Designing a nanobody against acetoacetate decarboxylase

The target is acetoacetate decarboxylase from Bermanella marisrubri.

Target sequence: MEDAMTSIAPAPWSLEGSGYILLCRFSEEFIKNHAHMDPRLLRAFNGGLGTLMLVDYQQSNVGPYQELLLIPGRLRLDRRGYFHIPQIYVSSQDSIDNGRKNWGIPKRLATFKMEQKAGYEEIIVTSQEGSKGRFQFKPKGPRVPFTTALLPKAFKRLIQFDDADRCLLTQISGSGKMQWLKVQDINIEASLMAPVSKQHVLAAIKVPDFKLCFPTAEELDKQQLALSVTD

Starting nanobody, numbered sequentially along the chain: QVQLQESGGGLVQPGGSLRLSCAASGSFLFIFAMGWYRQAPGKQREQVATIIIFDYAIYADSVKGRFTISRDNAKNTVYLQMNSLKPEDTAVYYCNAKFTTGHTDLAESWGQGTQVTVSS

Folding the sequences together gives this model.
């Protein structure tokens, strides 16, 4: 408790761990009703592929922690593509404080229980209010390397508003291994976050190890971005 | 089950061009990779070009700069533009798709193959 309140860890961050990435398709109506996005960014929502991610950081600038996050899909602003995280839980208060300060990421506290069961992996996420999400996964097949250097920039450009209403751009990089993942079950109470279900999932992978870099964010000109948004 | 319909093969002179097409149809949840493999007589089948999600393309070294893969998402169709063709490009070209079915199960389909012959 005391250590979380005193830890300051500015960008850049180097992180290592494992995770689960669920590639999803969300309707505009689902995102409007459930993602709770800033209206300025919701107007920029351009469909495409979204994700739900569960991450077990084994090393970070604030020590180990776990994370559950939603990416609704592609945003288009000023003829450029971005991704955005409107809903995210982490298990570390230090991650919350520094993530909000460094990148405008709206982290909230939750507890994570990750267990290997007979034939599948189970993750239970519980918010401070007692809302729950449960995930059951079966990793399958060989592990293969990947790098984000090969992805389009739109999937590496994170856009967030911080607590001072600054518009922040963070260009993320990373590499690791991936293997196929069967999603056995997803049950998310709507009080926790957008109630993503198996029907939204198009494909899923396990990332059994990765390295990730979150650099110092750049402030973007909100006036210029507003002028690029069409009505 | 995904069915793949190939077209565009044929006979061409060295330095010429051909464009292959492969249309995917049938029952699937999500096609995450489509592409082309080729097999010359007496040789093993080799990857030529693959397009994955976000239109990221992967090429064999022997075809980089000469071949371009592209995708029409509305038609679930991929195209292989083959320029500056050489006799060593002579092969049967097979379309491949990797996709998910219900409950995110992996599956793979192959086309029947189309002959490409580059003859001086």
């Amino acid at each position: 408790m005391e250590d979380a309140m005193t830890s300051i860890a500015p960008a850049p961050w180097s992180l290592e761990g494992s995770g689960y990435i669920l590639l999803c398709r969300f309707s505009e109506e689902f995102i409007k009703n459930h993602a709770h996005m800033d209206p300025r960014l919701l107007r920029a929502f351009n469909g495409g592929l979204g994700t739900l991610m569960l991450v077990d950081y084994q090393q970070s600038n604030v020590g180990p922690y776990q994370e559950l996050l939603l990416i609704p899909g592609r945003l288009r602003l000023d003829r450029r593509g971005y991704f955005h995280i409107p809903q995210i839980y982490v298990s570390s208060q230090d991650s919350i404080d520094n993530g909000r300060k460094n990148w405008g990421i709206p982290k909230r506290l939750a507890t994570f229980k990750m267990e290997q069961k007979a034939g599948y992996e189970e993750i239970i996420v519980t918010s401070q209010e007692g809302s729950k999400g449960r995930f059951q996964f079966k990793p399958k097949g060989p592990r293969v390397p990947f790098t984000t250097a090969l992805l389009p920039k739109a999937f590496k450009r994170l856009i967030q508003f911080d607590d001072a209403d600054r518009c922040l751009l963070t260009q993320i990089s990373g590499s690791g291994k991936m293997q196929w993942l069967k999603v056995q079950d997803i049950n998310i109470e709507a009080s926790l976050m957008a109630p993503v279900s198996k029907q939204h999932v198009l494909a899923a992978i396990k990332v059994p190890d990765f390295k990730l870099c979150f650099p110092t964010a750049e402030e973007l000109d909100k006036q210029q971005l507003a002028l690029s948004v069409t009505d | 089950q995904v069915q793949l319909q190939e077209s565009g093969g044929g006979l061409v002179q060295p330095g010429g061009s051909l464009r292959l097409s492969c249309a995917a149809s049938g029952s699937f949840l999500f096609i995450f990779a489509m592409g082309w493999y080729r097999q010359a007589p007496g040789k093993q089948r080799e990857q030529v070009a693959t397009i994955i999600i976000f239109d990221y393309a992967i090429y064999a070294d022997s075809v980089k700069g000469r071949f371009t893969i592209s995708r029409d998402n509305a038609k679930n169709t991929v195209y292989l533009q083959m320029n500056s063709l050489k006799p060593e490009d002579t092969a049967v070209y097979y379309c491949n798709a990797k996709f998910t079915t219900g409950h995110t199960d992996l599956a793979e389909s192959w086309g029947q193959g189309t002959q490409v012959t580059v003859s001086s």

All structures and binding outcomes here are computed predictions, untested by experiment.

Mutant 1. In our computational screen, changing threonine 104 to methionine in the binder's CDR3 loop is predicted to weaken binding. In the starting design, our first baseline, Thr104 hydrogen-bonds to the backbone of target Val183 and, through its own backbone, to target Trp180. The mutant cannot be placed reliably on the target, so we can only infer that a long, nonpolar side chain fits poorly here. We keep Thr104.

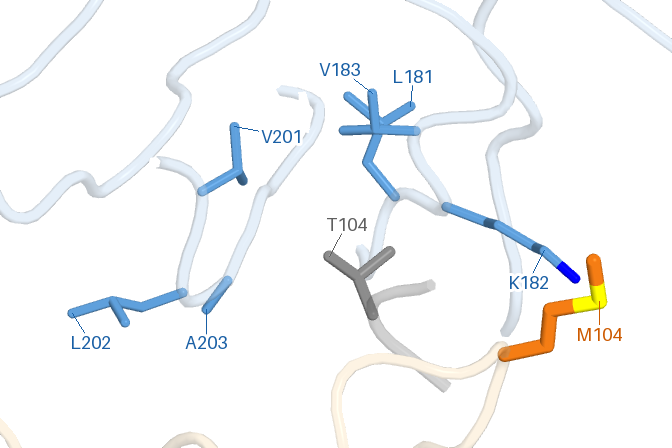
Threonine 104 to methionine, overlaid on the baseline pose, with the old side chain gray, the new one orange, and target Leu181, Lys182, Val183 and Val201 among the residues in blue. Here and below, any dashes link polar atoms that lie close in one sampled model; the description keeps to bonds found in a majority of the models.

Mutant 2. From what the model says, phenylalanine 54 to alanine in CDR2 likely diminishes binding. The binder's ring lies against target Leu49, Pro152 and Phe155, a hydrophobic patch. With alanine no dependable complex emerges, probably because a methyl group covers too little of that surface. The baseline stands.

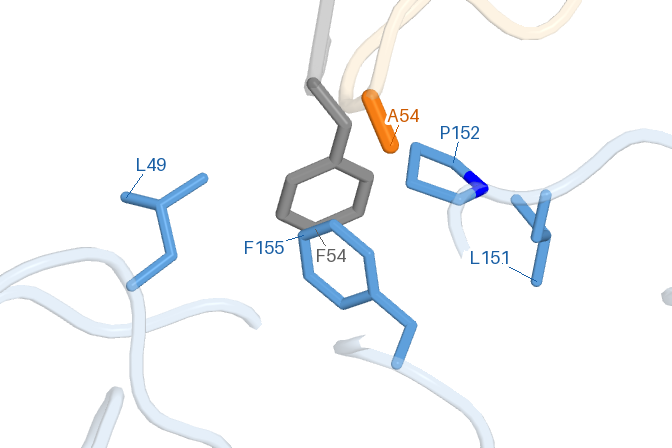
Phenylalanine 54 to alanine, with target Leu49, Leu151, Pro152 and Phe155.

Mutant 3. Here phenylalanine 54 to aspartate in CDR2, together with threonine 100 to isoleucine in CDR3, lowers predicted binding. Binder Thr100 rests against target Trp180 and Ala203 and hydrogen-bonds to the backbone of Leu202. Isoleucine lacks its hydroxyl, while aspartate would bring a charge to the hydrophobic patch. Either could be costly, but the mutant's placement is uncertain. Neither is kept.

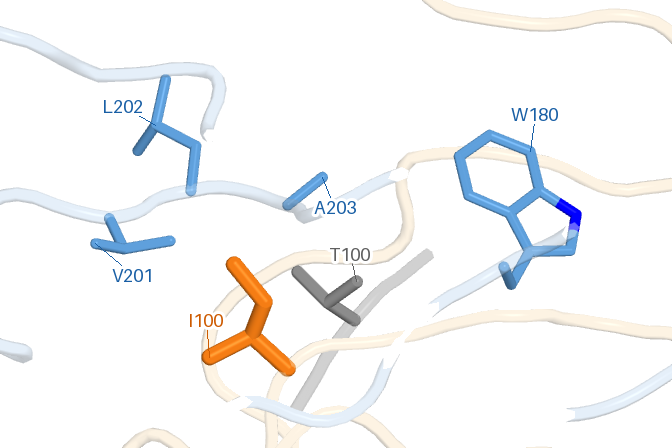
Threonine 100 to isoleucine, with target Trp180, Val201, Leu202 and Ala203.

Mutant 4. If we change isoleucine 53 to valine and aspartate 55 to glycine in CDR2, plus threonine 104 to valine, the nanobody is expected to bind worse. In the baseline, Ile53 only grazes target Leu23, and Asp55 has no consistent partner. The mutant has no trustworthy pose. Losing the hydroxyl at 104 or loosening CDR2 with glycine might be responsible. We discard all three.

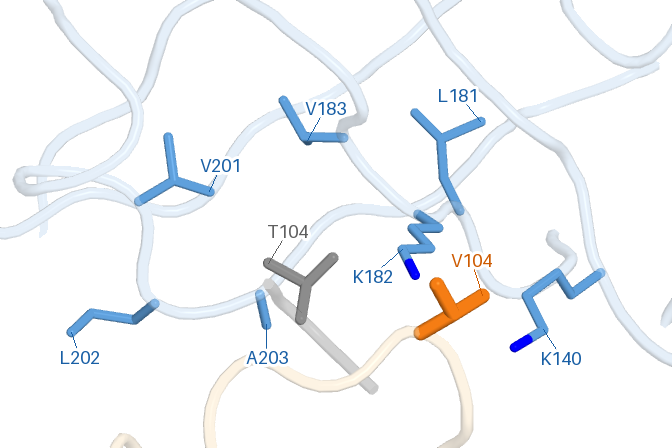
Threonine 104 to valine, overlaid on the baseline pose, near target Leu181, Lys182, Val183 and Val201.

Mutant 5. With leucine 106 to methionine introduced in CDR3, predicted affinity rises. Both side chains lie against target Trp180, so the contacts alone do not explain the gain. Methionine is unbranched and has a polarizable sulfur, which may let it settle more comfortably on the indole ring. This mutant becomes the baseline.

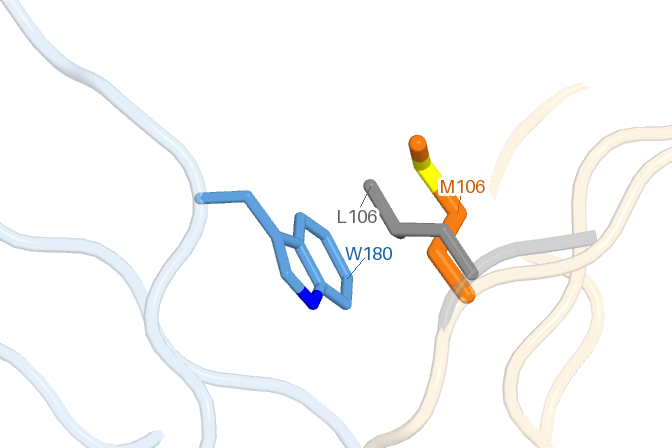
Leucine 106 to methionine, with target Trp180.

Mutant 6. In our screen, phenylalanine 30 to methionine in CDR1 with histidine 103 to tyrosine in CDR3 is predicted to weaken binding greatly. Binder Phe30 sits against target Leu23 and Leu202, and binder His103 hydrogen-bonds to target Lys198. The model finds no convincing arrangement for the mutant. The cost may come from removing a ring beside the leucines, from enlarging residue 103, or from both. The baseline is unchanged.

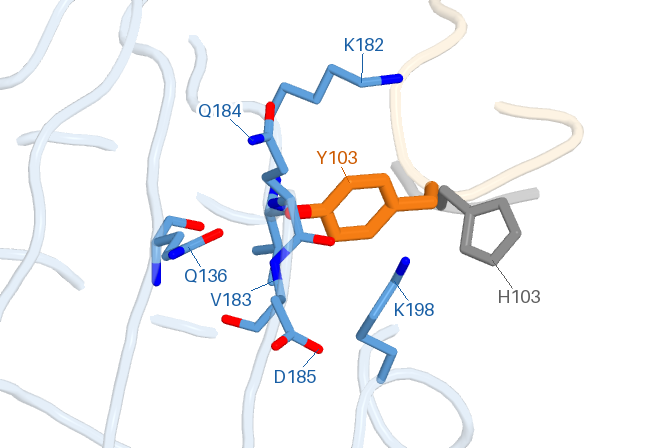
Histidine 103 to tyrosine, overlaid on the baseline pose, near target Lys182, Val183, Asp185 and Lys198.

Mutant 7. According to the model, leucine 29 to arginine in CDR1 with isoleucine 52 to phenylalanine in CDR2 likely enhances binding by a wide margin. Binder Arg29 retains leucine's contact with target Leu202 and adds hydrogen bonds to the backbone of target Gln199 and Val201. Arginine suits such a site because its hydrocarbon stem can pack while its tip donates to carbonyls.

Binder residue 52 makes no lasting target contact before or after. Elsewhere, however, binder Phe30, Phe54 and Tyr56 gain contacts with target Leu49, Leu23 and Phe146, respectively. Arginine offers the more visible explanation, but Phe52 could help by reshaping the loops, and we cannot separate them. Both enter the baseline.

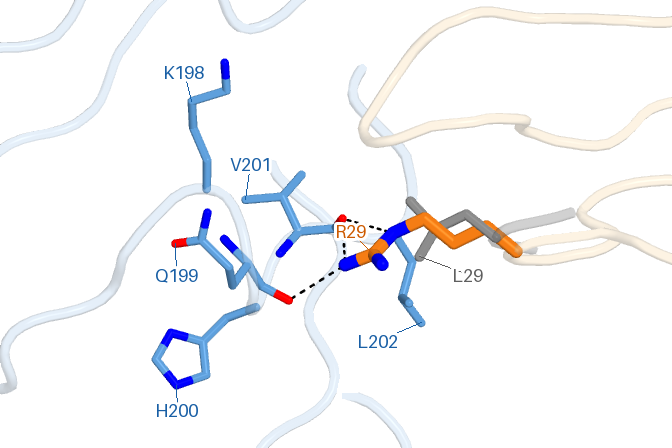
Leucine 29 to arginine, with target Lys198, Gln199, His200, Val201 and Leu202.

Mutant 8. Here phenylalanine 54 to glutamine sharply lowers computed binding. The baseline ring spans target Leu23, Leu49 and Phe155, whereas glutamine reaches only Phe155. Binder Phe30 also loses target Leu49. Taken with the alanine and aspartate mutants, this suggests that the patch needs a large nonpolar partner. Phe54 stays.

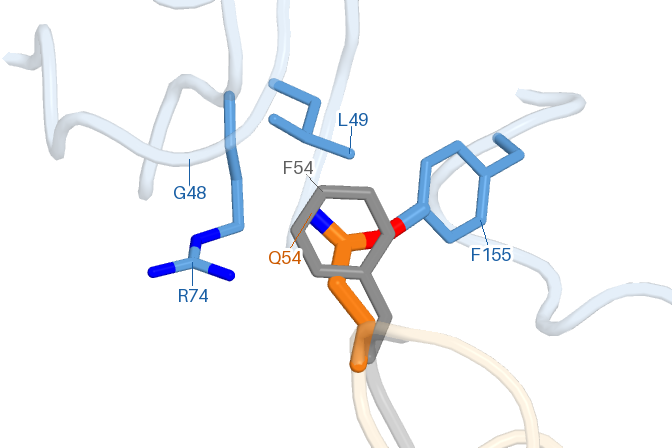
Phenylalanine 54 to glutamine, with the baseline overlaid on the mutant's pose, near target Gly48, Leu49, Arg74 and Phe155.

Mutant 9. If we change phenylalanine 30 to tyrosine, the nanobody is expected to bind about equally well. Either ring contacts target Leu23, Leu49 and Leu202, although binder His103 no longer leans on target Lys198 in the mutant. The added hydroxyl seems tolerated without offering a net benefit. The baseline retains Phe30.

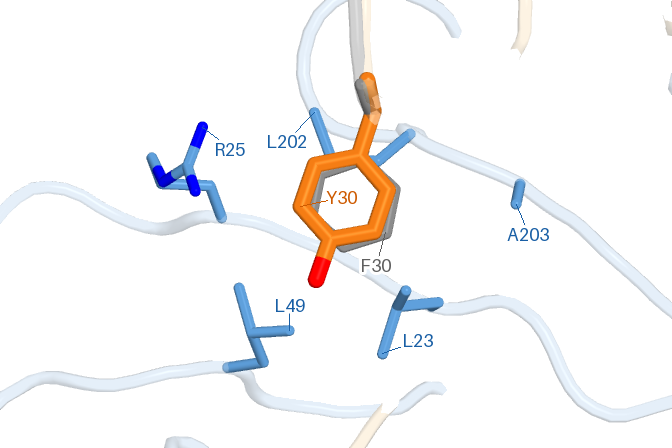
Phenylalanine 30 to tyrosine, with target Leu23, Arg25, Leu49, Leu202 and Ala203.

Mutant 10. With isoleucine 53 to valine, histidine 103 to glycine and threonine 104 to serine introduced, modelled affinity rises. Binder Val53 keeps target Leu23 and adds Leu49. CDR3 gives up contacts: residue 103 leaves target Lys198 and Gln199 and just brushes Lys182, while residue 104 loses its hydrogen bonds and its packing against target Val183, and only skims Trp180.

Those hydrogen bonds therefore appear dispensable in this setting, and smaller side chains may let the loops seat better. Val53 also occurs in mutant 4, which fares worse, so it guarantees no gain. All three mutations pass into the baseline together.

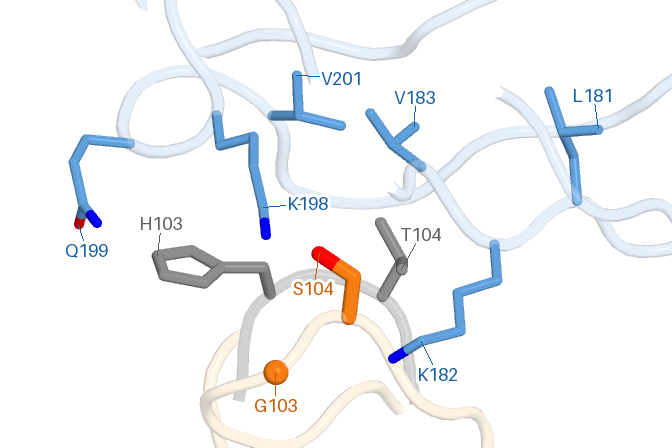
Threonine 104 to serine and histidine 103 to glycine, near target Lys182, Val183, Lys198 and Gln199.

Mutant 11. In the screen, combining phenylalanine 32 to tryptophan in CDR1 with phenylalanine 54 to tyrosine and aspartate 55 to proline in CDR2 is predicted to weaken binding severely. In the baseline, Phe32 meets target Trp180, Asp55 meets target Pro152, and Phe54 nestles among target Leu23, Leu49, Phe83 and Phe155. The mutant cannot be positioned with confidence. Larger rings may crowd these sites, or proline may distort the loop. We keep none of them.

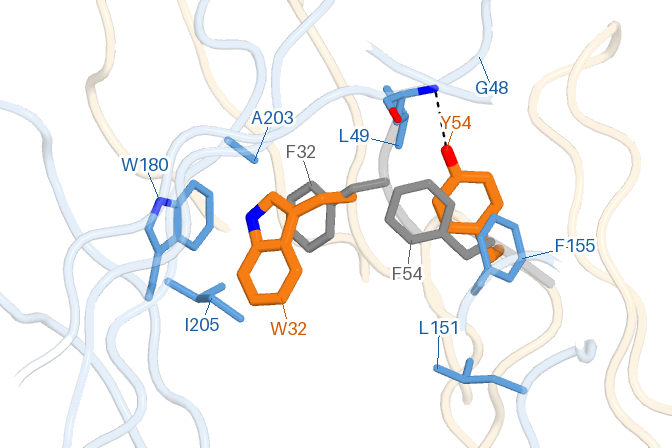
Phenylalanine 54 to tyrosine and phenylalanine 32 to tryptophan, near target Leu49, Phe155, Trp180 and Ala203.

Mutant 12. From what the model says, aspartate 105 to tryptophan in CDR3 likely diminishes binding greatly. Binder Asp105 forms a salt bridge with target Lys182, which a bulky, neutral indole cannot reproduce, and no reliable complex is found. This single mutation shows that the position matters to the prediction, though lost charge and added bulk could both contribute. Asp105 stays.

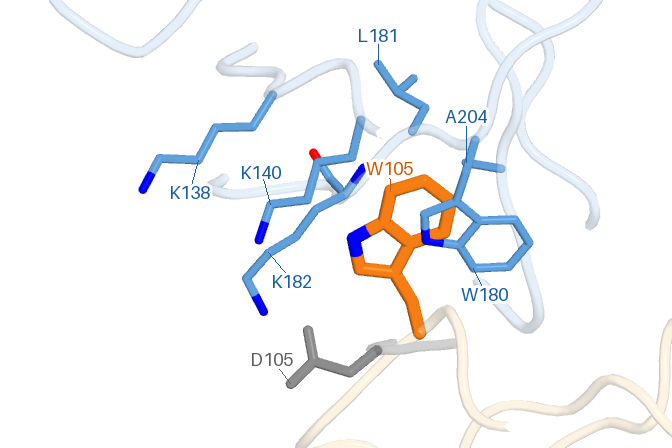
Aspartate 105 to tryptophan, overlaid on the baseline pose, near target Lys138, Lys140, Trp180 and Lys182.

Mutant 13. Here arginine 29 to methionine, valine 53 to glycine and aspartate 105 to glycine together lower predicted binding steeply. The nanobody adopts a different pose, in which Met29 grazes target Gln59, the Gly53 backbone hydrogen-bonds to target Ser14, and Gly105 has no stable partner. Arginine's hydrogen bonds, valine's hydrophobic packing and the salt bridge are all gone, plausibly leaving too little to hold the earlier orientation. The baseline stands.

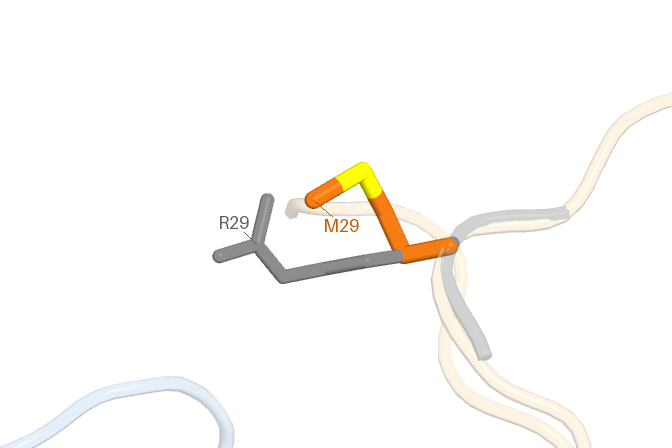
Arginine 29 to methionine, with the baseline overlaid on the mutant's pose and no target residue near enough to draw.

Mutant 14. If we change lysine 98 to leucine and threonine 101 to valine, both in CDR3, the nanobody is expected to bind worse. Neither position consistently touches the target in either design. Elsewhere, binder Phe30 gains target Ala203 and binder Phe52 gains target Met178, while binder Asp55 loses target Pro152. These shifts do not clearly explain the decline, which may reflect altered loop shape. Both mutations are dropped.

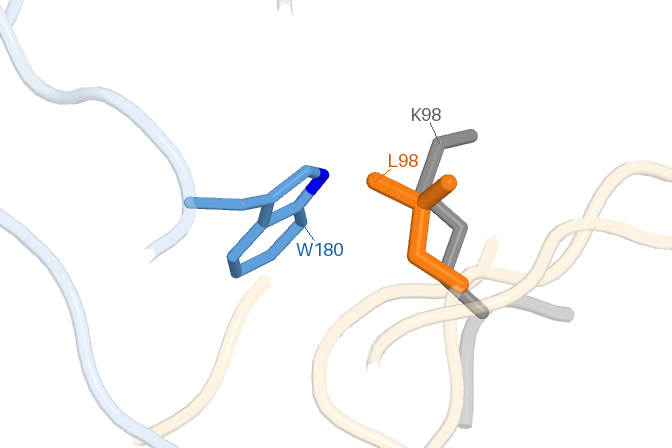
Lysine 98 to leucine, with target Trp180.

The best design overall is mutant 10. It carries leucine 29 to arginine, isoleucine 52 to phenylalanine, isoleucine 53 to valine, histidine 103 to glycine, threonine 104 to serine and leucine 106 to methionine. It is predicted to bind far better than the starting nanobody, with moderate confidence in the modelled interface.

Final sequence: QVQLQESGGGLVQPGGSLRLSCAASGSFRFIFAMGWYRQAPGKQREQVATIFVFDYAIYADSVKGRFTISRDNAKNTVYLQMNSLKPEDTAVYYCNAKFTTGGSDMAESWGQGTQVTVSS

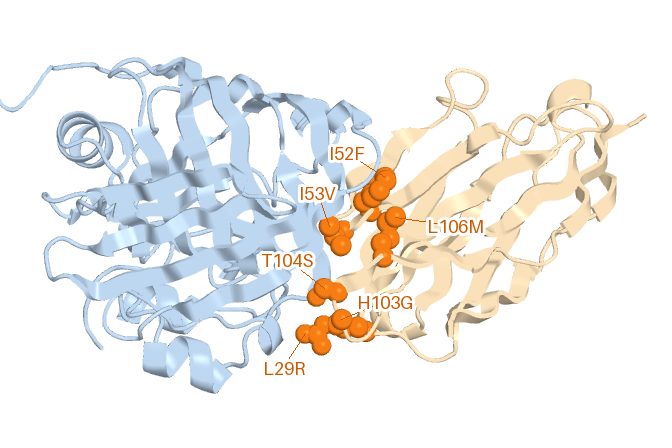
The whole final complex, with the target pale blue, the binder pale orange and side chains that differ from the start as orange spheres.

What does this target want from a binder? The predictions favor hydrophobic coverage of two areas. Binder Phe30, Val53 and Phe54 gather around target Leu23 and Leu49, with binder Tyr56 extending the surface to target Phe146, Leu150 and Leu151. Binder Phe32, Thr100 and Met106 surround target Trp180. Phenylalanine is the preferred residue among those tried at 54, either phenylalanine or tyrosine serves at 30, and methionine is favored over leucine at 106.

The predictions also favor polar anchors: arginine at 29 and threonine at 100 for the target backbone around Gln199 to Leu202, and aspartate at 105 for target Lys182. Small residues at 103 and 104 are supported only together with Val53, and Arg29 only together with Phe52. Single mutations argue against a tiny or polar side chain at 54, a long nonpolar one at 104 and a bulky neutral one at 105. Combined mutations caution, less directly, against glycine or proline at 55 and against making both 98 and 101 hydrophobic.